The target is a protein from Photorhabdus luminescens subsp. laumondii TTO1, or possibly one domain of it. Its site is made mostly of strands, which present aromatic, aliphatic and polar side chains, with a few loop residues alongside.

Target sequence: MKLISLIKPIKVNYFGIELSVPFWTKFIATESKGIVLAWNKRPSQINDNWFSELPSSQYEIVALVTLDGTDWKETLVEI

The starting design is a minibinder of 70 residues: MNNPYGLSEDEMRRVRRMVDRALDAAGDEFEAKQRAANRVLRRITRRFGHKGKAFAISVITARLIAFLNQ

The two are predicted to dock like this:
Amino acid sequence: MKLISLIKPIKVNYFGIELSVPFWTKFIATESKGIVLAWNKRPSQINDNWFSELPSSQYEIVALVTLDGTDWKETLVEI
Amino acid sequence: MNNPYGLSEDEMRRVRRMVDRALDAAGDEFEAKQRAANRVLRRITRRFGHKGKAFAISVITARLIAFLNQ
């Protein structure tokens, strides 16, 4: 087995925080409890939660933050 | 019983057990806990849908905060 290349995460600025997110990330959204999720597809708000019903959707926990009065519904950012 | 997630008592117990087992088995580093949380969260979402995801996020958040306060 030989290495061709490493698949590296990308760095993004998210509300002034430098995050390391998967290369497939197209959206970032923060849950009401402070878990930050990276998404490949645009999530929607369902039951006070970010979720996508698309079968091809993927997400990953990339950070834990305090919202400090920020409305979690206003935390969706397209990359 | 208060059920803000719409899961049965048995389903909530299963989700909590899945999270606890995954995080207990992970190494004593935040990145290891984070990777385990991601794996179990995907399994929970497949099995229990968005309701399970919402509850699992609550459990995972509490566990990660507790880990960071040690």

Helices 2 and 3 of the binder face the site. Every structure and binding effect described here is predicted by computation rather than measured. Each step edits the current lead, initially the starting design, and is compared with it.

The first step is I57F, in helix 3, where isoleucine rests against target E31 and I35. With I57F introduced, predicted affinity falls sharply. No reliable binding pose emerges, perhaps because the ring is too bulky for this space.

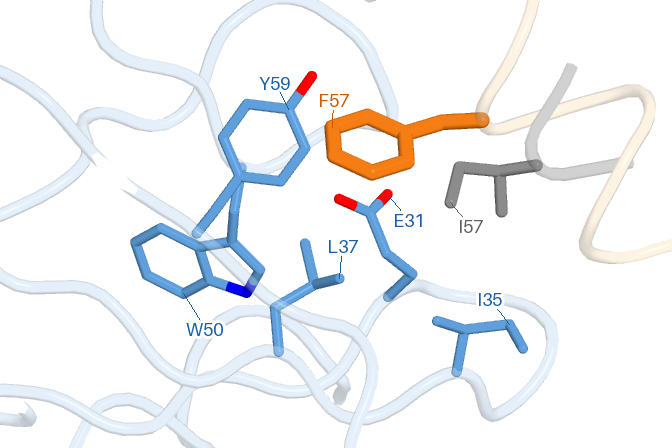
I57F, with the old side chain gray, the new one orange, and target E31, I35, L37, W50 and Y59 blue. Dashes in these pictures mark polar contacts in a single prediction; the text counts only contacts that most of the models share.

K53I replaces a helix 3 lysine that forms a salt bridge with target E31, lies against W39, F51 and Y59, and hydrogen-bonds to N49 and the W50 backbone. With K53I, modelled affinity falls. Isoleucine keeps only F51, and binder L41 loses its backbone hydrogen bond to target Y59. A short, branched side chain probably covers this aromatic cluster poorly.

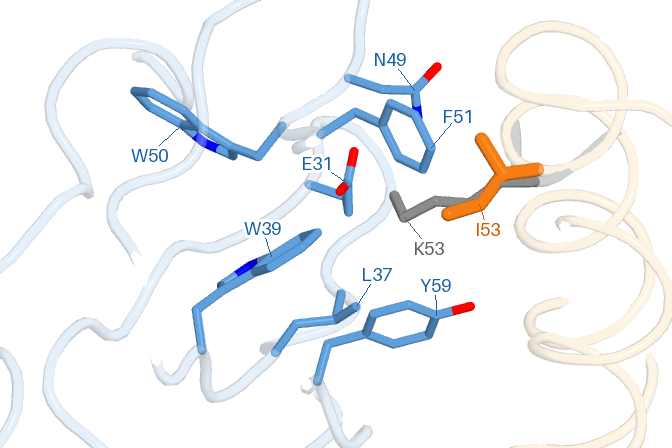
K53I among target E31, W39, N49, F51 and Y59.

H50L+K53I+L64F combines that edit with two more in helix 3. Binder H50 contacts target I46, N47 and F51, while binder L64 grazes target I35 and L64. Against the current lead, this variant's predicted binding is judged far worse. It cannot be placed with confidence, and the individual edits' shares are unknown.

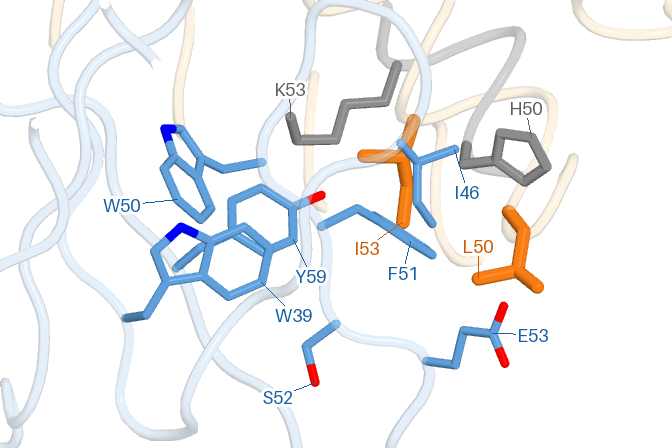
K53I and H50L near target W39, I46, F51 and Y59.

S58D alters a helix 3 serine that touches K33 in a target loop. Where S58D is made, computed affinity climbs. Aspartate keeps the contact and adds a salt bridge to K33, so pairing opposite charges likely explains the gain. S58D is carried forward.

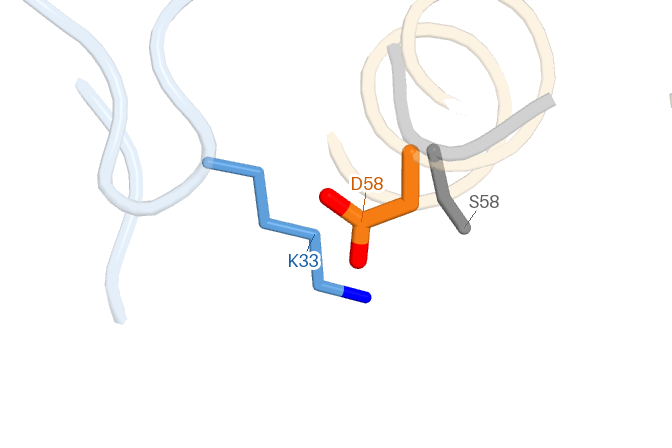
S58D beside target K33.

P4I changes a binder loop proline with no lasting target contact. If P4I is introduced, the predicted verdict is essentially no change. Isoleucine also stays clear of the target, and the edit is not kept.

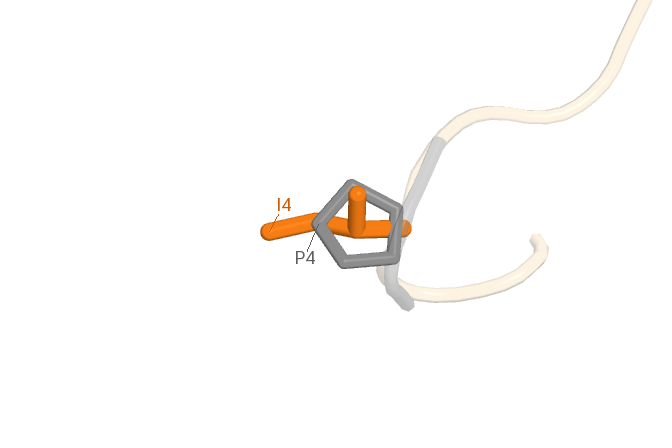
P4I, with no target residue close enough to draw.

T45S removes a methyl group from a helix 2 threonine that leans on target F51 and hydrogen-bonds to Y59. With T45S introduced, expected affinity falls. Serine only brushes Y59, and binder K53 loses its hydrogen bond to target N49. The methyl probably supplies packing while helping to orient the hydroxyl.

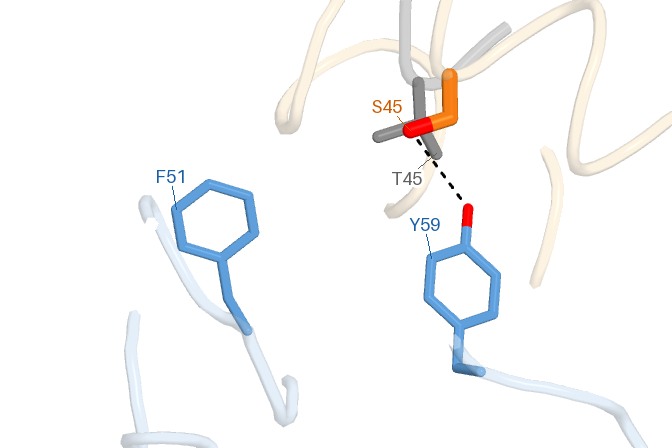
T45S beside target F51 and Y59.

The next step is N38D+T61R+L64K. In helix 2, N38 contacts target E60 and I61 and hydrogen-bonds to the I61 backbone. In helix 3, T61 meets target K33 and I35, and L64 is peripheral. With these edits, predicted affinity drops steeply, and no dependable pose remains. Like charges may repel, with aspartate near target E60 and arginine near K33, but no edit is isolated.

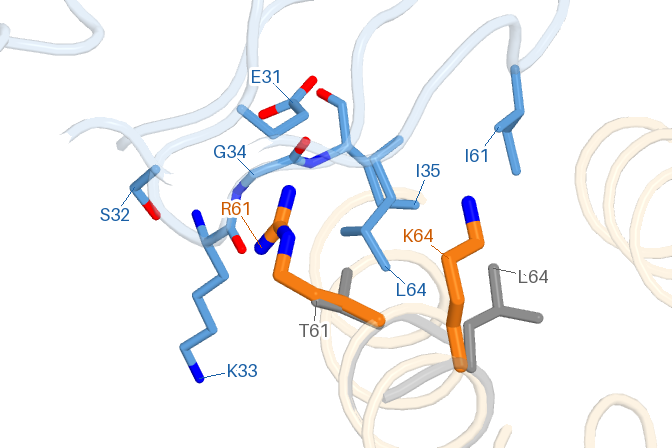
T61R and L64K, laid onto the earlier design's pose, near target K33, I35, I61 and L64.

D58G removes the binder side chain paired with target K33. Compared with the current lead, its modelled binding is judged worse. Glycine scarcely reaches K33, which supports the value of the salt bridge, though it may also loosen the helix.

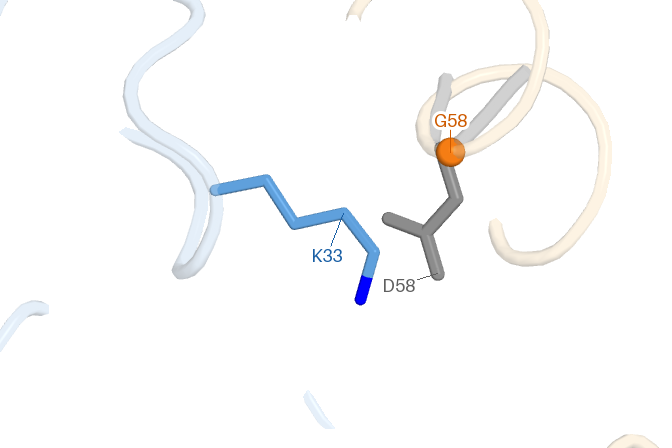
D58G beside target K33.

N38Y replaces the binder asparagine that sits against target E60 and bonds to the I61 backbone. Where N38Y is made, predicted affinity plunges. The complex has no convincing arrangement, suggesting that a large ring cannot substitute for a compact amide so near the target strand.

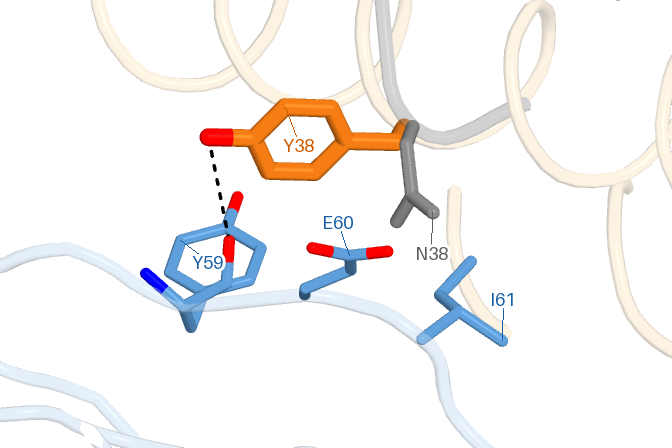
N38Y near target Y59, E60 and I61.

I57Q puts a polar group where binder isoleucine meets target E31 and I35. If it is introduced, the computed verdict is little or no change. Glutamine keeps E31 and hydrogen-bonds to target N49, while both it and binder T61 lose target I35. The new bond may offset the lost packing. The current lead retains I57.

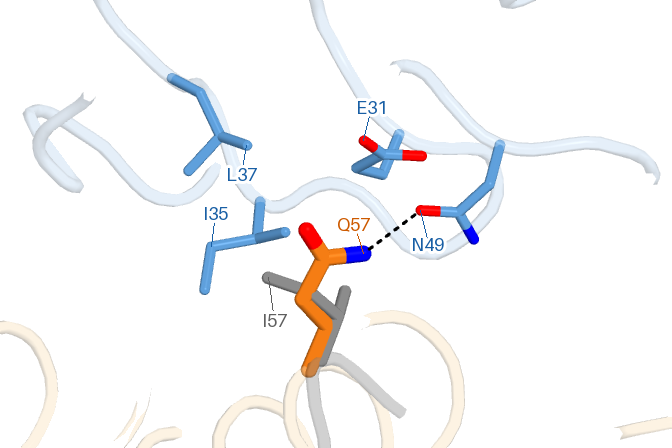
I57Q among target E31, I35, L37 and N49.

K53H exchanges the binder lysine linking target E31, N49 and the aromatic cluster for a small ring. With K53H introduced, predicted affinity rises greatly. Histidine lies against target F51 and Y59 without the lysine's polar bonds. Binder R42 now touches target Y59, and binder I65 target L64, although the L41 backbone bond and the T61 contact with target I35 disappear. A ring may suit these aromatic neighbours and cost less to bury than a charge, but the contacts alone do not explain so large a gain. K53H joins S58D in the current lead.

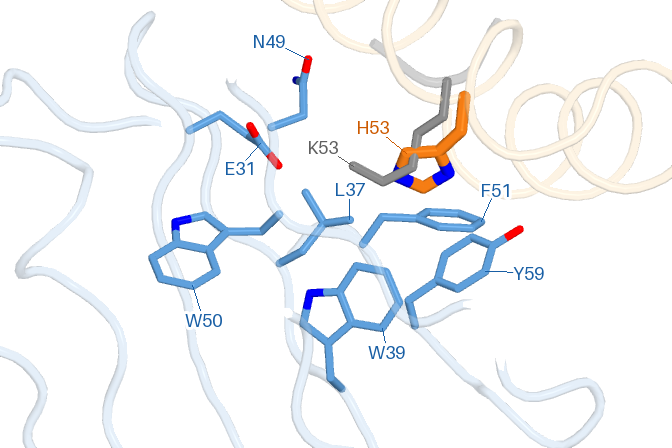
K53H among target E31, W39, F51 and Y59.

T45Y+H53W+L64Y enlarges two binder residues that touch target F51 and Y59, along with the peripheral leucine. With these edits, modelled affinity falls. Tryptophan spreads across target L37, W39, N49, F51 and Y59, hydrogen-bonding to the last, and binder Y64 reaches target I35. However, binder positions 42 and 45 lose target Y59, A54 loses target N49, and I57 loses target I35. The combined bulk may displace useful contacts.

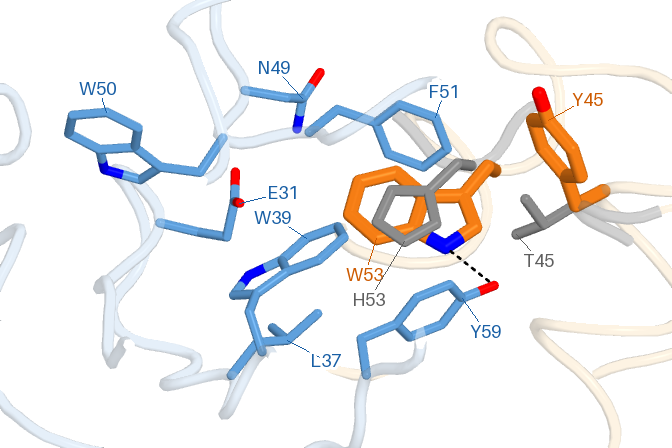
H53W and T45Y near target L37, W39, N49, F51 and Y59.

In Q34V+H53Y+F55L, the helix 2 glutamine being replaced hydrogen-bonds to the target I61 backbone, the histidine touches target F51 and Y59, and the helix 3 phenylalanine has no stable target contact. Against the current lead, predicted binding is judged better. Valine packs against target I61, tyrosine adds W39, and leucine stays off the interface. Binder F30 gains target L64 and T61 regains target I35, while binder L41 and A54 lose target I61 and N49, respectively. Better hydrophobic packing is plausible, though no single edit can be credited. All three are carried forward.

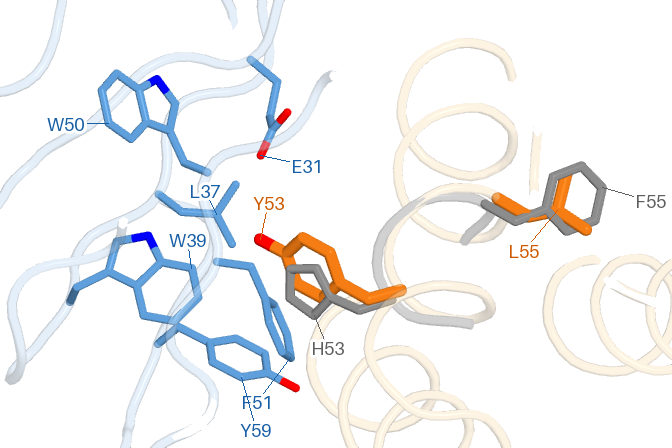
H53Y and F55L, with target W39, F51 and Y59.

H50F swaps the binder ring resting on target I46 and F51. Where H50F is made, expected affinity is roughly preserved. Phenylalanine keeps both contacts and adds target N49, so either ring seems adequate. H50 stays.

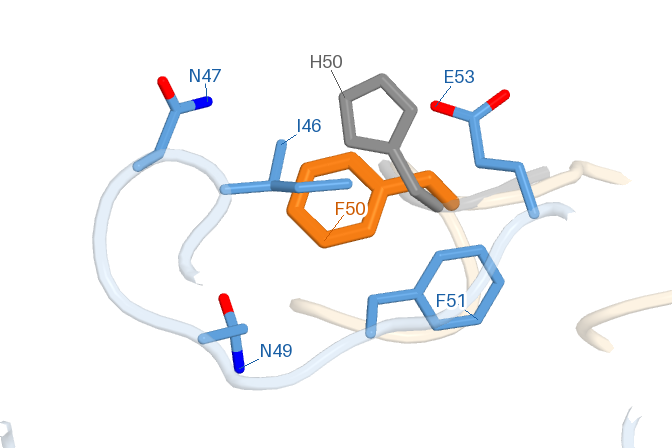
H50F near target I46, N49 and F51.

N38S+H50W+Y53M edits the binder's contacts with target E60 and I61, with I46 and F51, and with the aromatic cluster, respectively. If these edits are introduced, the predicted verdict is impairment. Serine keeps the backbone bond but no longer packs against I61, tryptophan adds target N47, and methionine keeps tyrosine's partners. Binder L41 recovers its backbone bond and its contact with target I61, but F30 loses target L64 and I57 loses target I35 and L37. These scattered losses may outweigh the gains.

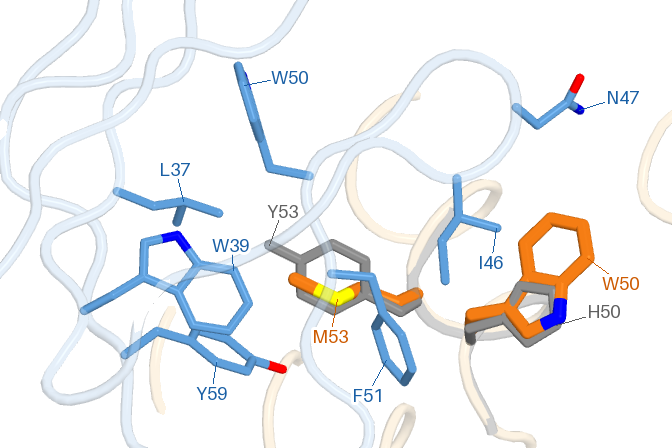
Y53M and H50W near target W39, I46, N47, F51 and Y59.

I60K changes a helix 3 isoleucine that only skims target I35 and I61. With I60K introduced, computed affinity falls sharply. Lysine hardly meets I61, binder F30 loses target L64, and Y53 gains a hydrogen bond to the target W50 backbone. These small shifts explain little. Isoleucine may support the binder's own core, where a charge would be costly.

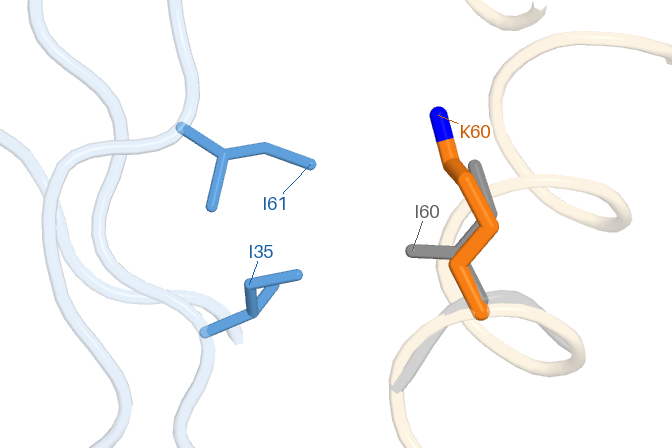
I60K near target I35 and I61.

A37G+Y53Q+L64F alters a helix 2 alanine that grazes target I61, the tyrosine on the aromatic cluster, and the binder's peripheral leucine. With these edits, predicted affinity drops a long way. Glycine remains marginal, glutamine keeps target F51 and bonds to N49 but loses W39 and Y59, and phenylalanine meets target I35 and I61. Binder L41 regains its backbone bond, while F30, V34 and I57 lose hydrophobic contacts. Reduced aromatic packing and a more flexible helix could both contribute.

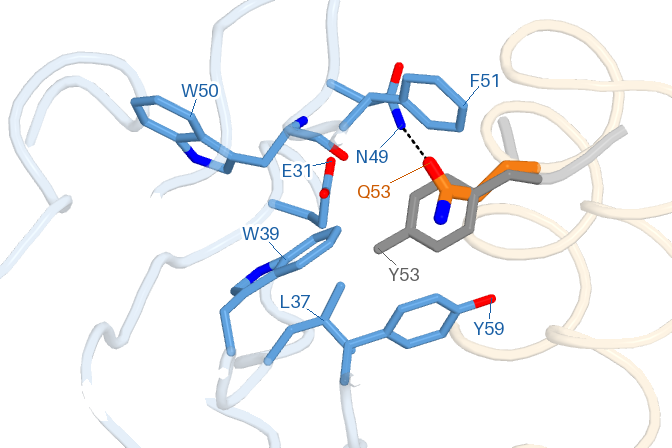
Y53Q among target W39, N49, F51 and Y59.

The best design overall carries Q34V+K53Y+F55L+S58D. It has a confidently modelled interface and is predicted to bind far better than the start.

Its sequence is: MNNPYGLSEDEMRRVRRMVDRALDAAGDEFEAKVRAANRVLRRITRRFGHKGYALAIDVITARLIAFLNQ

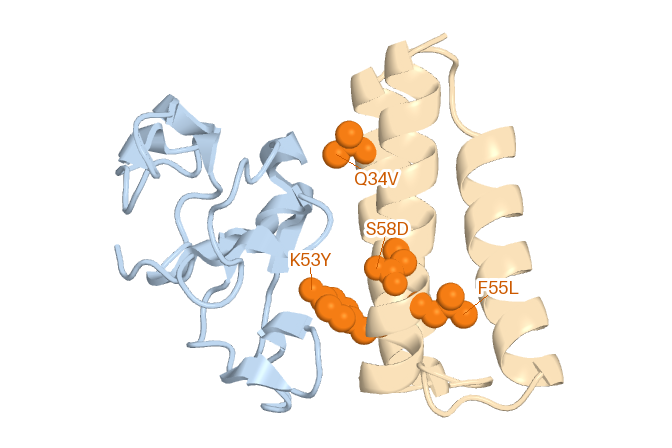
The whole final complex, with the target pale blue, the binder pale orange, and side chains that differ from the start as orange spheres.

The predictions favor a binder that covers target W39, F51 and Y59 with a ring at position 53: histidine helps on its own, and tyrosine appears in the best combination. They also favor aspartate at 58 opposite target K33, threonine at 45 for F51 and Y59, and asparagine at 38 for the I61 backbone. Binder position 50 accepts histidine or phenylalanine, and 57 accepts isoleucine or glutamine. Binder F30, V34, L41 and T61 supply surrounding packing, while R42 bonds to the target Y59 backbone and pairs with E60.

They disfavor large rings at binder positions 38 and 57, isoleucine at 53, trimming the side chains at 45 or 58, and lysine at 60. On the weaker evidence of combined edits, they also argue against placing like charges near target K33 and E60, and against enlarging several interface residues at once.